The starting design is a 90-residue minibinder that lays two helices against its target, acyl carrier protein. The structures and every effect on binding described here are computed predictions, not measurements.

Target sequence: MPETIEERVLKVIAKTQRIPVETVTPQSSFEELGIDSMDSINILFDLESEFEVEIDDEQARHIRYVHEMIAGVTKLLEAKEKASQES

Starting design: SRAIVARLNRELARLRRILEPIKKEIKALYAILLRLLAEHAEEPGSEEIAREIRETRRELREAFREHQRYDDELHETRRELHREKRELRQ

Co-folded model of the target and the binder:
Amino acid sequence: MPETIEERVLKVIAKTQRIPVETVTPQSSFEELGIDSMDSINILFDLESEFEVEIDDEQARHIRYVHEMIAGVTKLLEAKEKASQES
Amino acid sequence: SRAIVARLNRELARLRRILEPIKKEIKALYAILLRLLAEHAEEPGSEEIAREIRETRRELREAFREHQRYDDELHETRRELHREKRELRQ
Repeated sequence: MPETIEERVLKVIAKTQRIPVETVTPQSSFEELGIDSMDSINILFDLESEFEVEIDDEQARHIRYVHEMIAGVTKLLEAKEKASQES
Repeated sequence: SRAIVARLNRELARLRRILEPIKKEIKALYAILLRLLAEHAEEPGSEEIAREIRETRRELREAFREHQRYDDELHETRRELHREKRELRQ
């Protein structure tokens, strides 16, 4: 069964932060997971590699919840898919 | 066995010494990135500021990757040390 975008994002966060994947939920805040703004930039880099997208640093720097990161990646992948269908 | 523990402790100390300056570099690059993002907000059309942001992002990404490689070694070494200490109790 293929992993969802959500599952892949949760795994990237857990791996980058060296925390158990079961502690990372879409409802989790970065504060409760101990993720500071510098950590979030590192997570962005790993997400860019995982999904082959470019993420806006300024927008991502203000994200406070895991579900916001999931939504951002989902939107970027939809835009990437539409762009490839037009060529 | 005790010689192995002593070697592993020396390796941990070496890895921590390597990781410290990399972490300092990451903090410095992050501060530069924040400054550039603020400057870009004041001049959104500046290609020079946009180029500096891209270059700083590249350097920061590489520094995080280097940190991760040594941090992975550190964690492997800690696990081996823990296992060796358990075996010494036999």

On the binder's first helix, Ile26, Lys27 and Tyr30 gather around the target's Met38, while Leu34 and Leu37 rest on its Arg61 and Asp57. On the second, Leu60, Arg61 and Phe64 cover the target's Phe45, Arg57 and Arg61 pair with its acidic residues, and Asp71, Asp72 and His75 meet its Arg18. Each round changes the binder's baseline, the best design so far.

Do F64M and R65V strengthen, weaken or preserve predicted binding? They weaken it greatly, by this estimate. On the second helix, methionine keeps the phenylalanine's contacts with the target's Asn42 and Phe45 and adds Met38 and Ile41. Position 65 has no steady partner either way, and the binder's His75 loses its hydrogen bond to the target's Arg18. Neither change can be blamed alone.

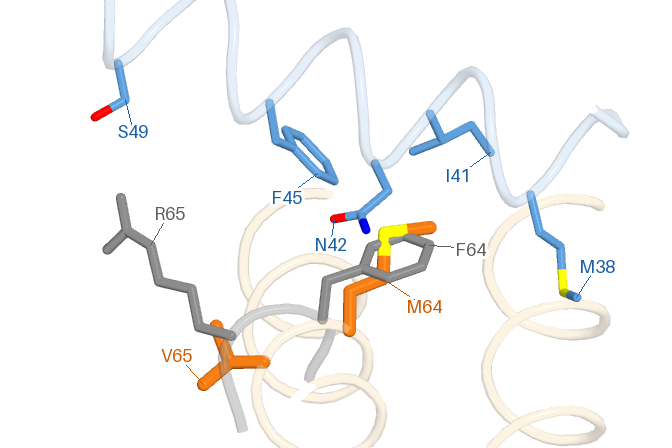
F64M and R65V near the target's Met38, Ile41, Asn42 and Phe45, with old side chains gray, new ones orange and target residues blue. Dashes in these pictures mark polar contacts in a single prediction; the description keeps to bonds found in a majority of the models.

Are Y30L, L60M, R61K and D72E a favourable set in the model? No, they are predicted to be unfavourable. Leu30 only grazes the target's Ser37, Met38 and Ile41, losing the tyrosine's hydrogen bond to Ser37, and Glu72 gives up the salt bridge to the target's Arg18. The binder's Met60 and Lys61 keep their predecessors' contacts, so the cost may lie at 30 or 72.

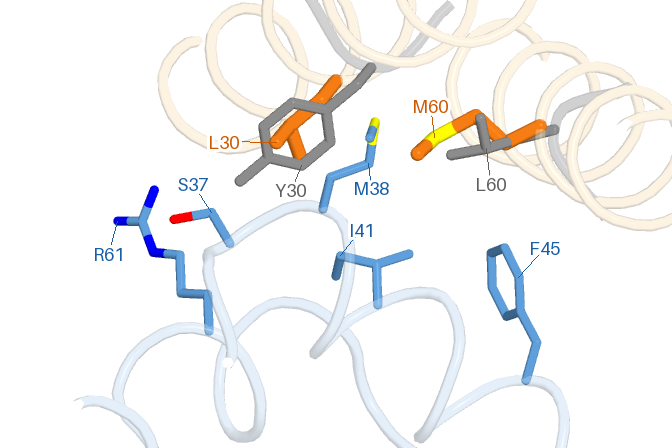
Y30L and L60M with the target's Ser37, Met38, Ile41 and Phe45.

Do F64L and R65M leave the target held more firmly in the prediction? No, it is modelled as far less firmly held. Leucine still touches the target's Asn42 and Phe45 and adds Ile41, while Met65 finds no partner. The binder's Lys27 and Tyr30 leave the target's Met38, but new contacts form elsewhere, so the size of the loss is not well explained.

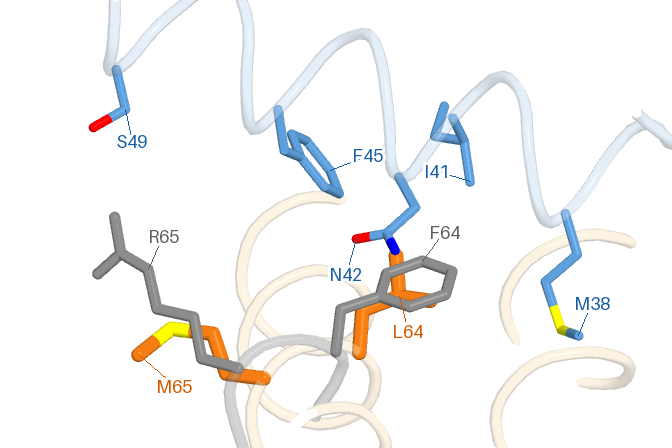
F64L and R65M with the target's Ile41, Asn42 and Phe45.

What does F64I alone do to predicted binding? It weakens it sharply, by this estimate. Isoleucine touches the same target residues, Asn42 and Phe45, yet the binder's Tyr30, Leu37 and His75 each lose a contact. A side chain that branches next to the backbone may fit this helical site poorly and shift the whole binder.

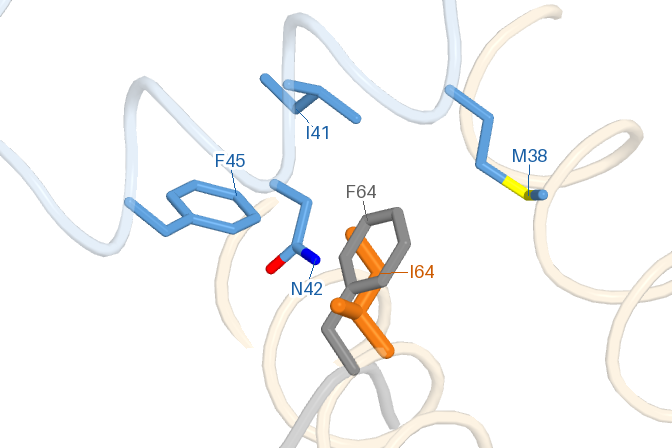
F64I with the target's Met38, Ile41, Asn42 and Phe45.

Is the pair D71R and H75D predicted to be favourable? It comes out neutral. On the second helix, Arg71 replaces a salt bridge to the target's Arg18 with a close like charge, while Asp75 makes a salt bridge where histidine made a hydrogen bond. The two effects plausibly cancel, and the baseline stays.

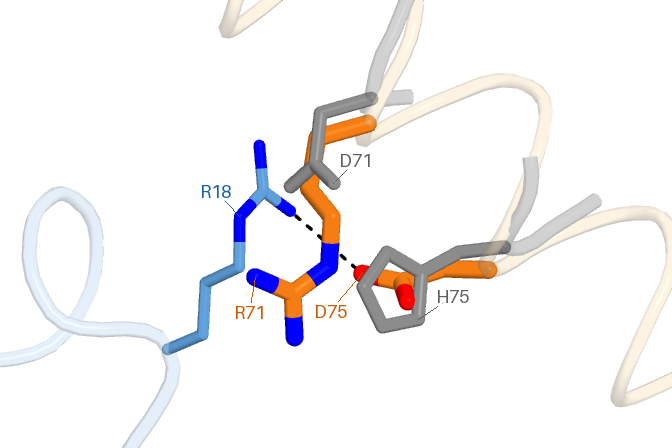
D71R and H75D around the target's Arg18.

Does H40R give a firmer modelled hold than the baseline? Yes, a firmer one is predicted. His40, on the first helix, has no steady partner, whereas the long, positively charged arginine forms a salt bridge with Asp56 in a target loop. That pairing probably explains the gain, though the binder's Arg57 also settles against the target's Phe45. H40R joins the baseline.

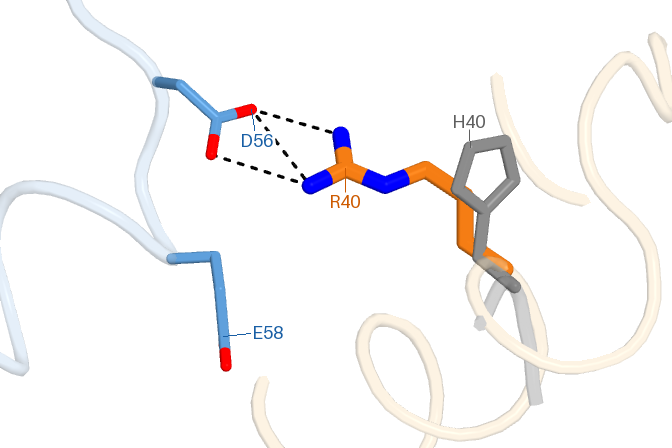
H40R beside the target's Asp56 and Glu58.

Do F64L and Q68R raise, lower or preserve computed affinity? They raise it, by this estimate. Leu64 spans the target's Met38, Ile41, Asn42 and Phe45. A helical turn away, Gln68 only brushes the target's Arg18, but Arg68 hydrogen-bonds to its Asn42 and pairs with its Asp46. The binder's Tyr30 loses its hydrogen bond, and Lys27 its packing.

Both changes are carried forward. F64L fared badly alongside R65M on the earlier baseline, so its effect seems to depend on its surroundings.

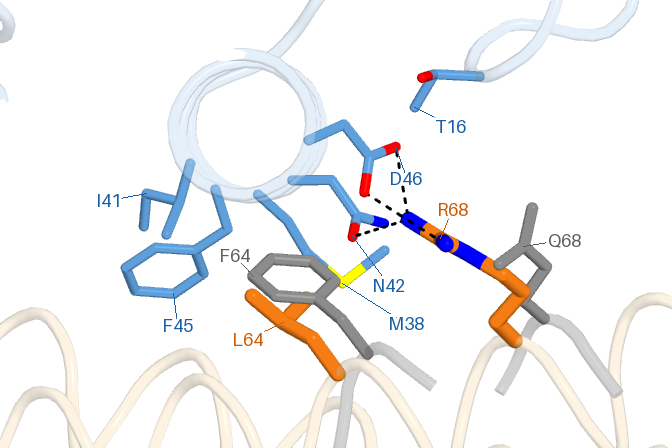
F64L and Q68R with the target's Met38, Ile41, Asn42, Phe45 and Asp46.

Does the model favour Y30D with H75F? It predicts neither help nor harm. Asp30 gives up the tyrosine's packing on the target's Ser37, keeps Ile41 and forms a salt bridge with the target's Arg61. Phe75 still leans on the target's Arg18 but cannot make the histidine's hydrogen bond. Gains and losses may balance, and neither change is kept.

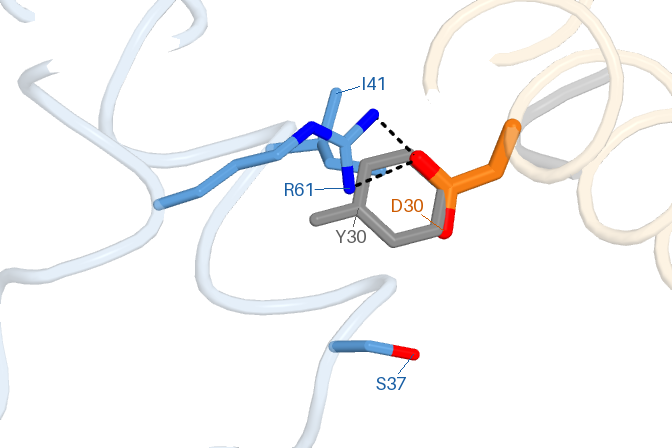
Y30D with the target's Ser37, Ile41 and Arg61.

Is the target expected to be bound more firmly after L34V? No, about as firmly, so the baseline stands. The shorter valine still rests on the target's Arg61, suggesting that this first-helix position does not need leucine's reach.

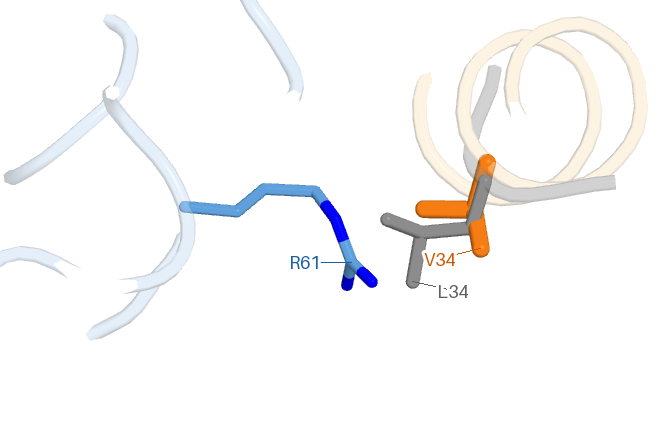
L34V against the target's Arg61.

Does R54Q strengthen, weaken or preserve modelled binding? It preserves it, by this estimate. The binder's Arg54, on the second helix, has no steady partner, and glutamine merely skims the target's Glu54. Little seems to be at stake here, and the change is not adopted.

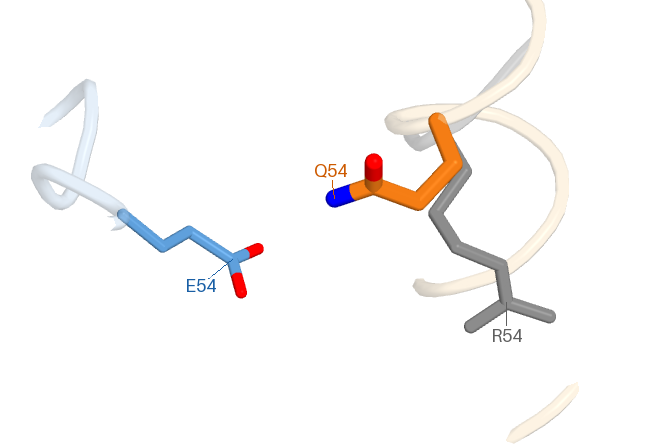
R54Q near the target's Glu54.

Is R40Q a favourable change in the prediction? No, it is computed to be unfavourable. Glutamine is polar but uncharged, and the salt bridge to the target's Asp56 disappears with nothing in its place.

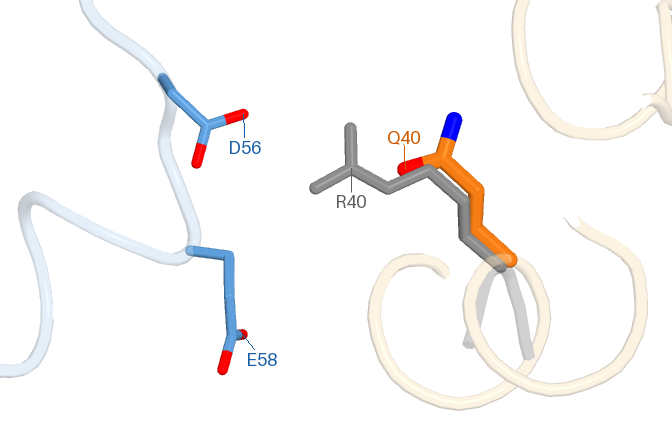
R40Q beside the target's Asp56 and Glu58.

Does R40V leave the target more firmly bound in the model? No, the predicted hold is looser. Short, nonpolar valine also loses the target's Asp56, and the binder's Leu33 comes off the target's Asp57. With histidine, glutamine and valine all trailing arginine, position 40 appears to need reach and positive charge.

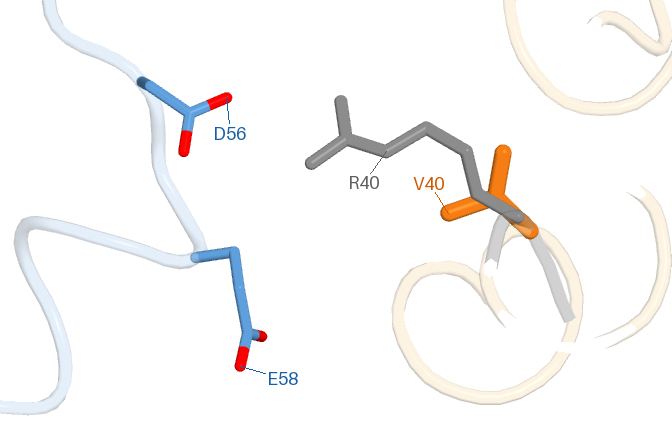
R40V beside the target's Asp56 and Glu58.

What do K23Q, Y30D, L34V and H75F together do to predicted binding? They preserve it, by this estimate. Asp30 again pairs with the target's Arg61, which Val34 now scarcely reaches. Gln23 drops the lysine's packing on the target's Met38, though the binder's His67 moves onto it, and Phe75 loses the hydrogen bond to the target's Arg18. These trades appear to even out, and the baseline stays.

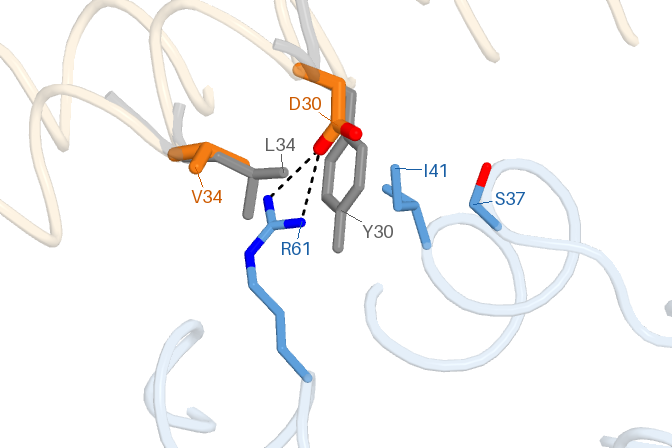
Y30D and L34V with the target's Ser37, Ile41 and Arg61.

Are L33Y, L34A, R61I and D72N favourable by computation? No, they are predicted to be strongly unfavourable, and the binder cannot be placed on the target with confidence. The set removes charges that paired with the target's Glu48 and Arg18, and alters the leucines resting on its Asp57 and Arg61. Lost salt bridges are a plausible cause, but there are no reliable new contacts to inspect.

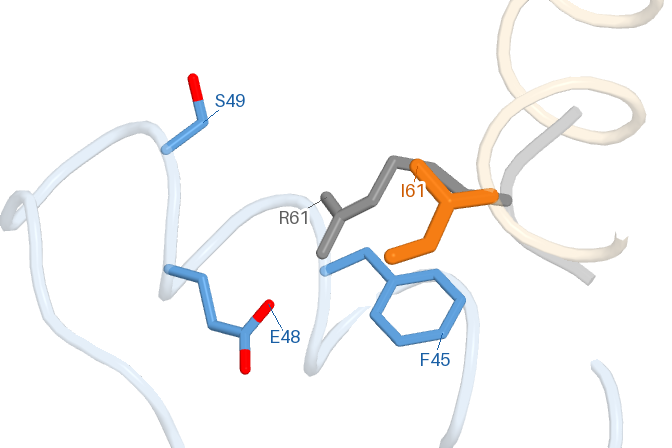
R61I with the target's Phe45, Glu48 and Ser49.

Do K23E, I26V, Y30D and L34V give a firmer predicted hold than the baseline? Yes, the modelled hold is firmer. Along the first helix, Glu23 and Val26 both keep contact with the target's Met38, and the binder's His67 joins them. Asp30 touches the target's Ile41 and pairs with its Arg61, which Val34 only grazes.

Y30D and L34V also appeared in a neutral set, so the difference may come from Glu23, Val26 or keeping His75, though no variant separates them. All four changes enter the baseline.

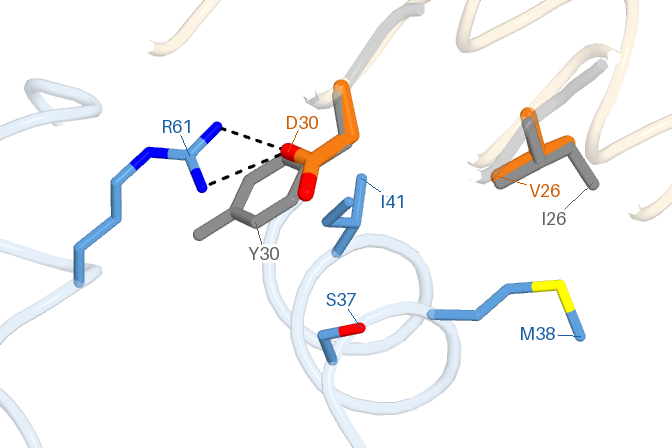
Y30D and I26V with the target's Ser37, Met38, Ile41 and Arg61.

Do D30V, R61W, L64V and D71E strengthen, weaken or preserve computed binding? They weaken it severely, by this estimate. Val30 and Trp61 cannot make the salt bridges to the target's Arg61 and Glu48, and the smaller Val64 loses its Met38 and Phase-neighbouring reach to Phe45. Glu71 leaves the target's Arg18 and lands near its like-charged Asp36 and Asp39. Any of these could contribute.

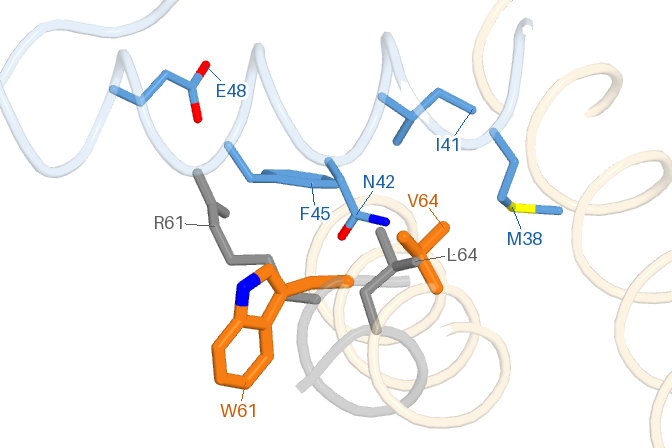
L64V and R61W with the target's Met38, Ile41, Asn42, Phe45 and Glu48.

Is D71E on its own predicted to be favourable? No, the model finds it unfavourable. Glutamate keeps the salt bridge to the target's Arg18, but the binder's Arg68 now sits close to that positive charge. The binder's Glu23 also leaves the target's Met38, and its Arg57 loses a hydrogen bond to the backbone of the target's Ile55. The longer acid may disturb the fit.

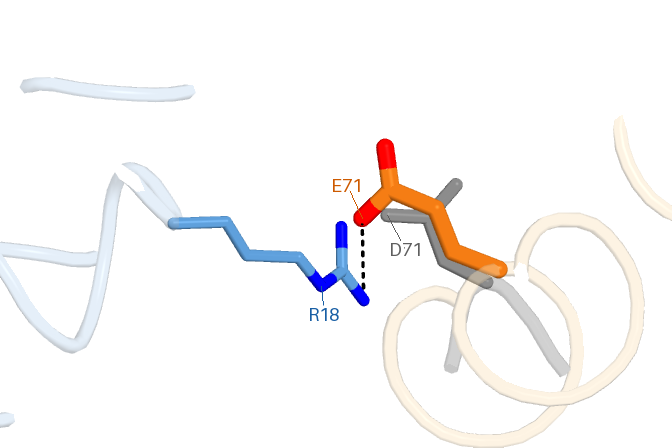
D71E beside the target's Arg18.

Do R54Q and E55A leave the target more firmly held in the model? No, it is predicted to be held about as firmly. Gln54 gains a hydrogen bond to the target's Glu54, while the binder's position 55 has no partner before or after. A bond at the rim probably adds little, since water competes for it. The baseline is unchanged.

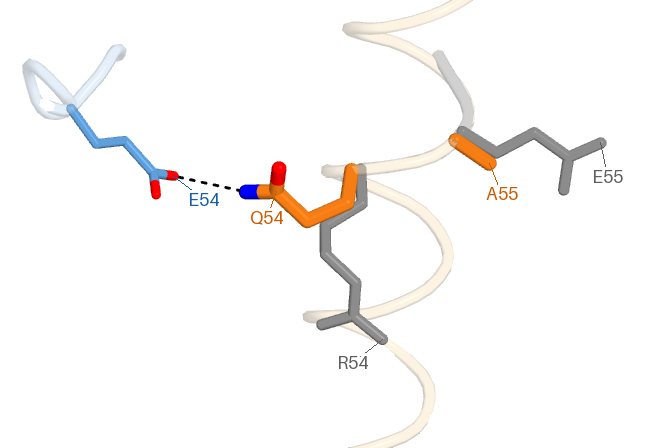
R54Q and E55A near the target's Glu54.

What do D30E, L37W, L64F and D71W do to predicted binding? They weaken it greatly, by this estimate. Glu30 and Trp71 lose the salt bridges to the target's Arg61 and Arg18. Trp37 adds contacts with the target's Asp57 and Glu58, and Phe64 touches the same residues as leucine, but the binder's Glu23, Leu33 and His67 lose their packing. The added bulk may push the helices out of place, though no single change is isolated.

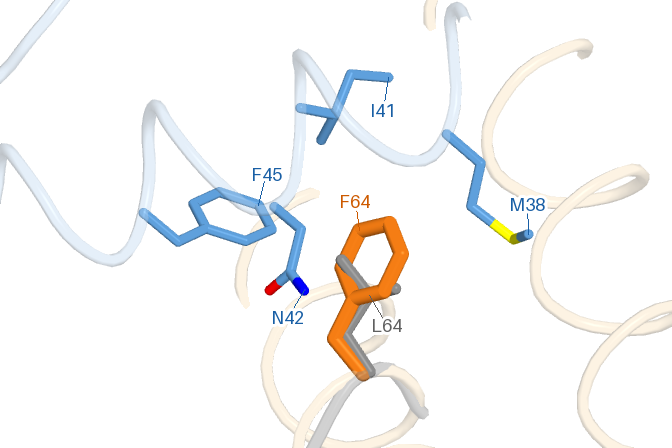
L64F with the target's Met38, Ile41, Asn42 and Phe45.

The best design overall carries K23E, I26V, Y30D, L34V, H40R, F64L and Q68R. It is predicted to bind far better than the start, and its interface is modelled with confidence.

Final design: SRAIVARLNRELARLRRILEPIEKEVKALDAILVRLLAERAEEPGSEEIAREIRETRRELREALREHRRYDDELHETRRELHREKRELRQ

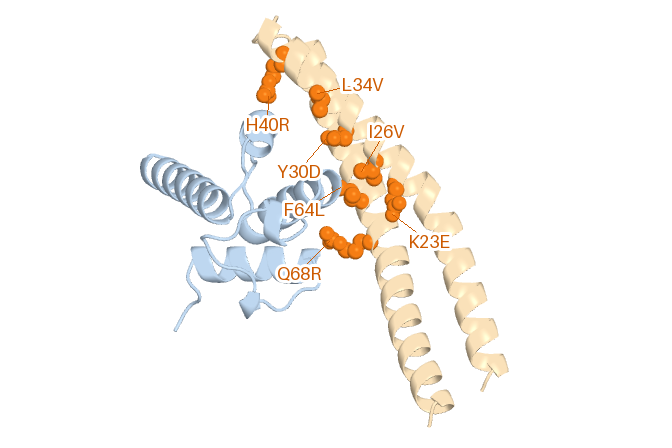
The whole final complex, with the target pale blue, the binder pale orange and side chains that differ from the start as orange spheres.

The predictions favour a nonpolar centre ringed by matched charges. The binder's Leu60 and Leu64 cover the target's Phe45, with Leu64 also reaching Met38, Ile41 and Asn42. Glu23, Val26 and His67 close around Met38, and Leu33 and Leu37 rest on the target's Asp57.

Around that centre, the model favours binder arginines facing target acids: position 40 to Asp56, 57 to Glu48 and Asp57, 61 to Glu48, and 68 to Asp46. Arg40 has the clearest support, having been tested alone. The target's own arginines are best met by short acids, with the binder's Asp30 facing Arg61, and Asp71 and Asp72 facing Arg18 alongside His75. Binder positions 34, 54 and 55 look tolerant.

The predictions argue against uncharged residues at 40, isoleucine at 64 and glutamate at 71. Less certainly, since the evidence comes from combined changes, they discourage valine at 64, replacing Arg65, and trading salt bridges for bulky nonpolar side chains.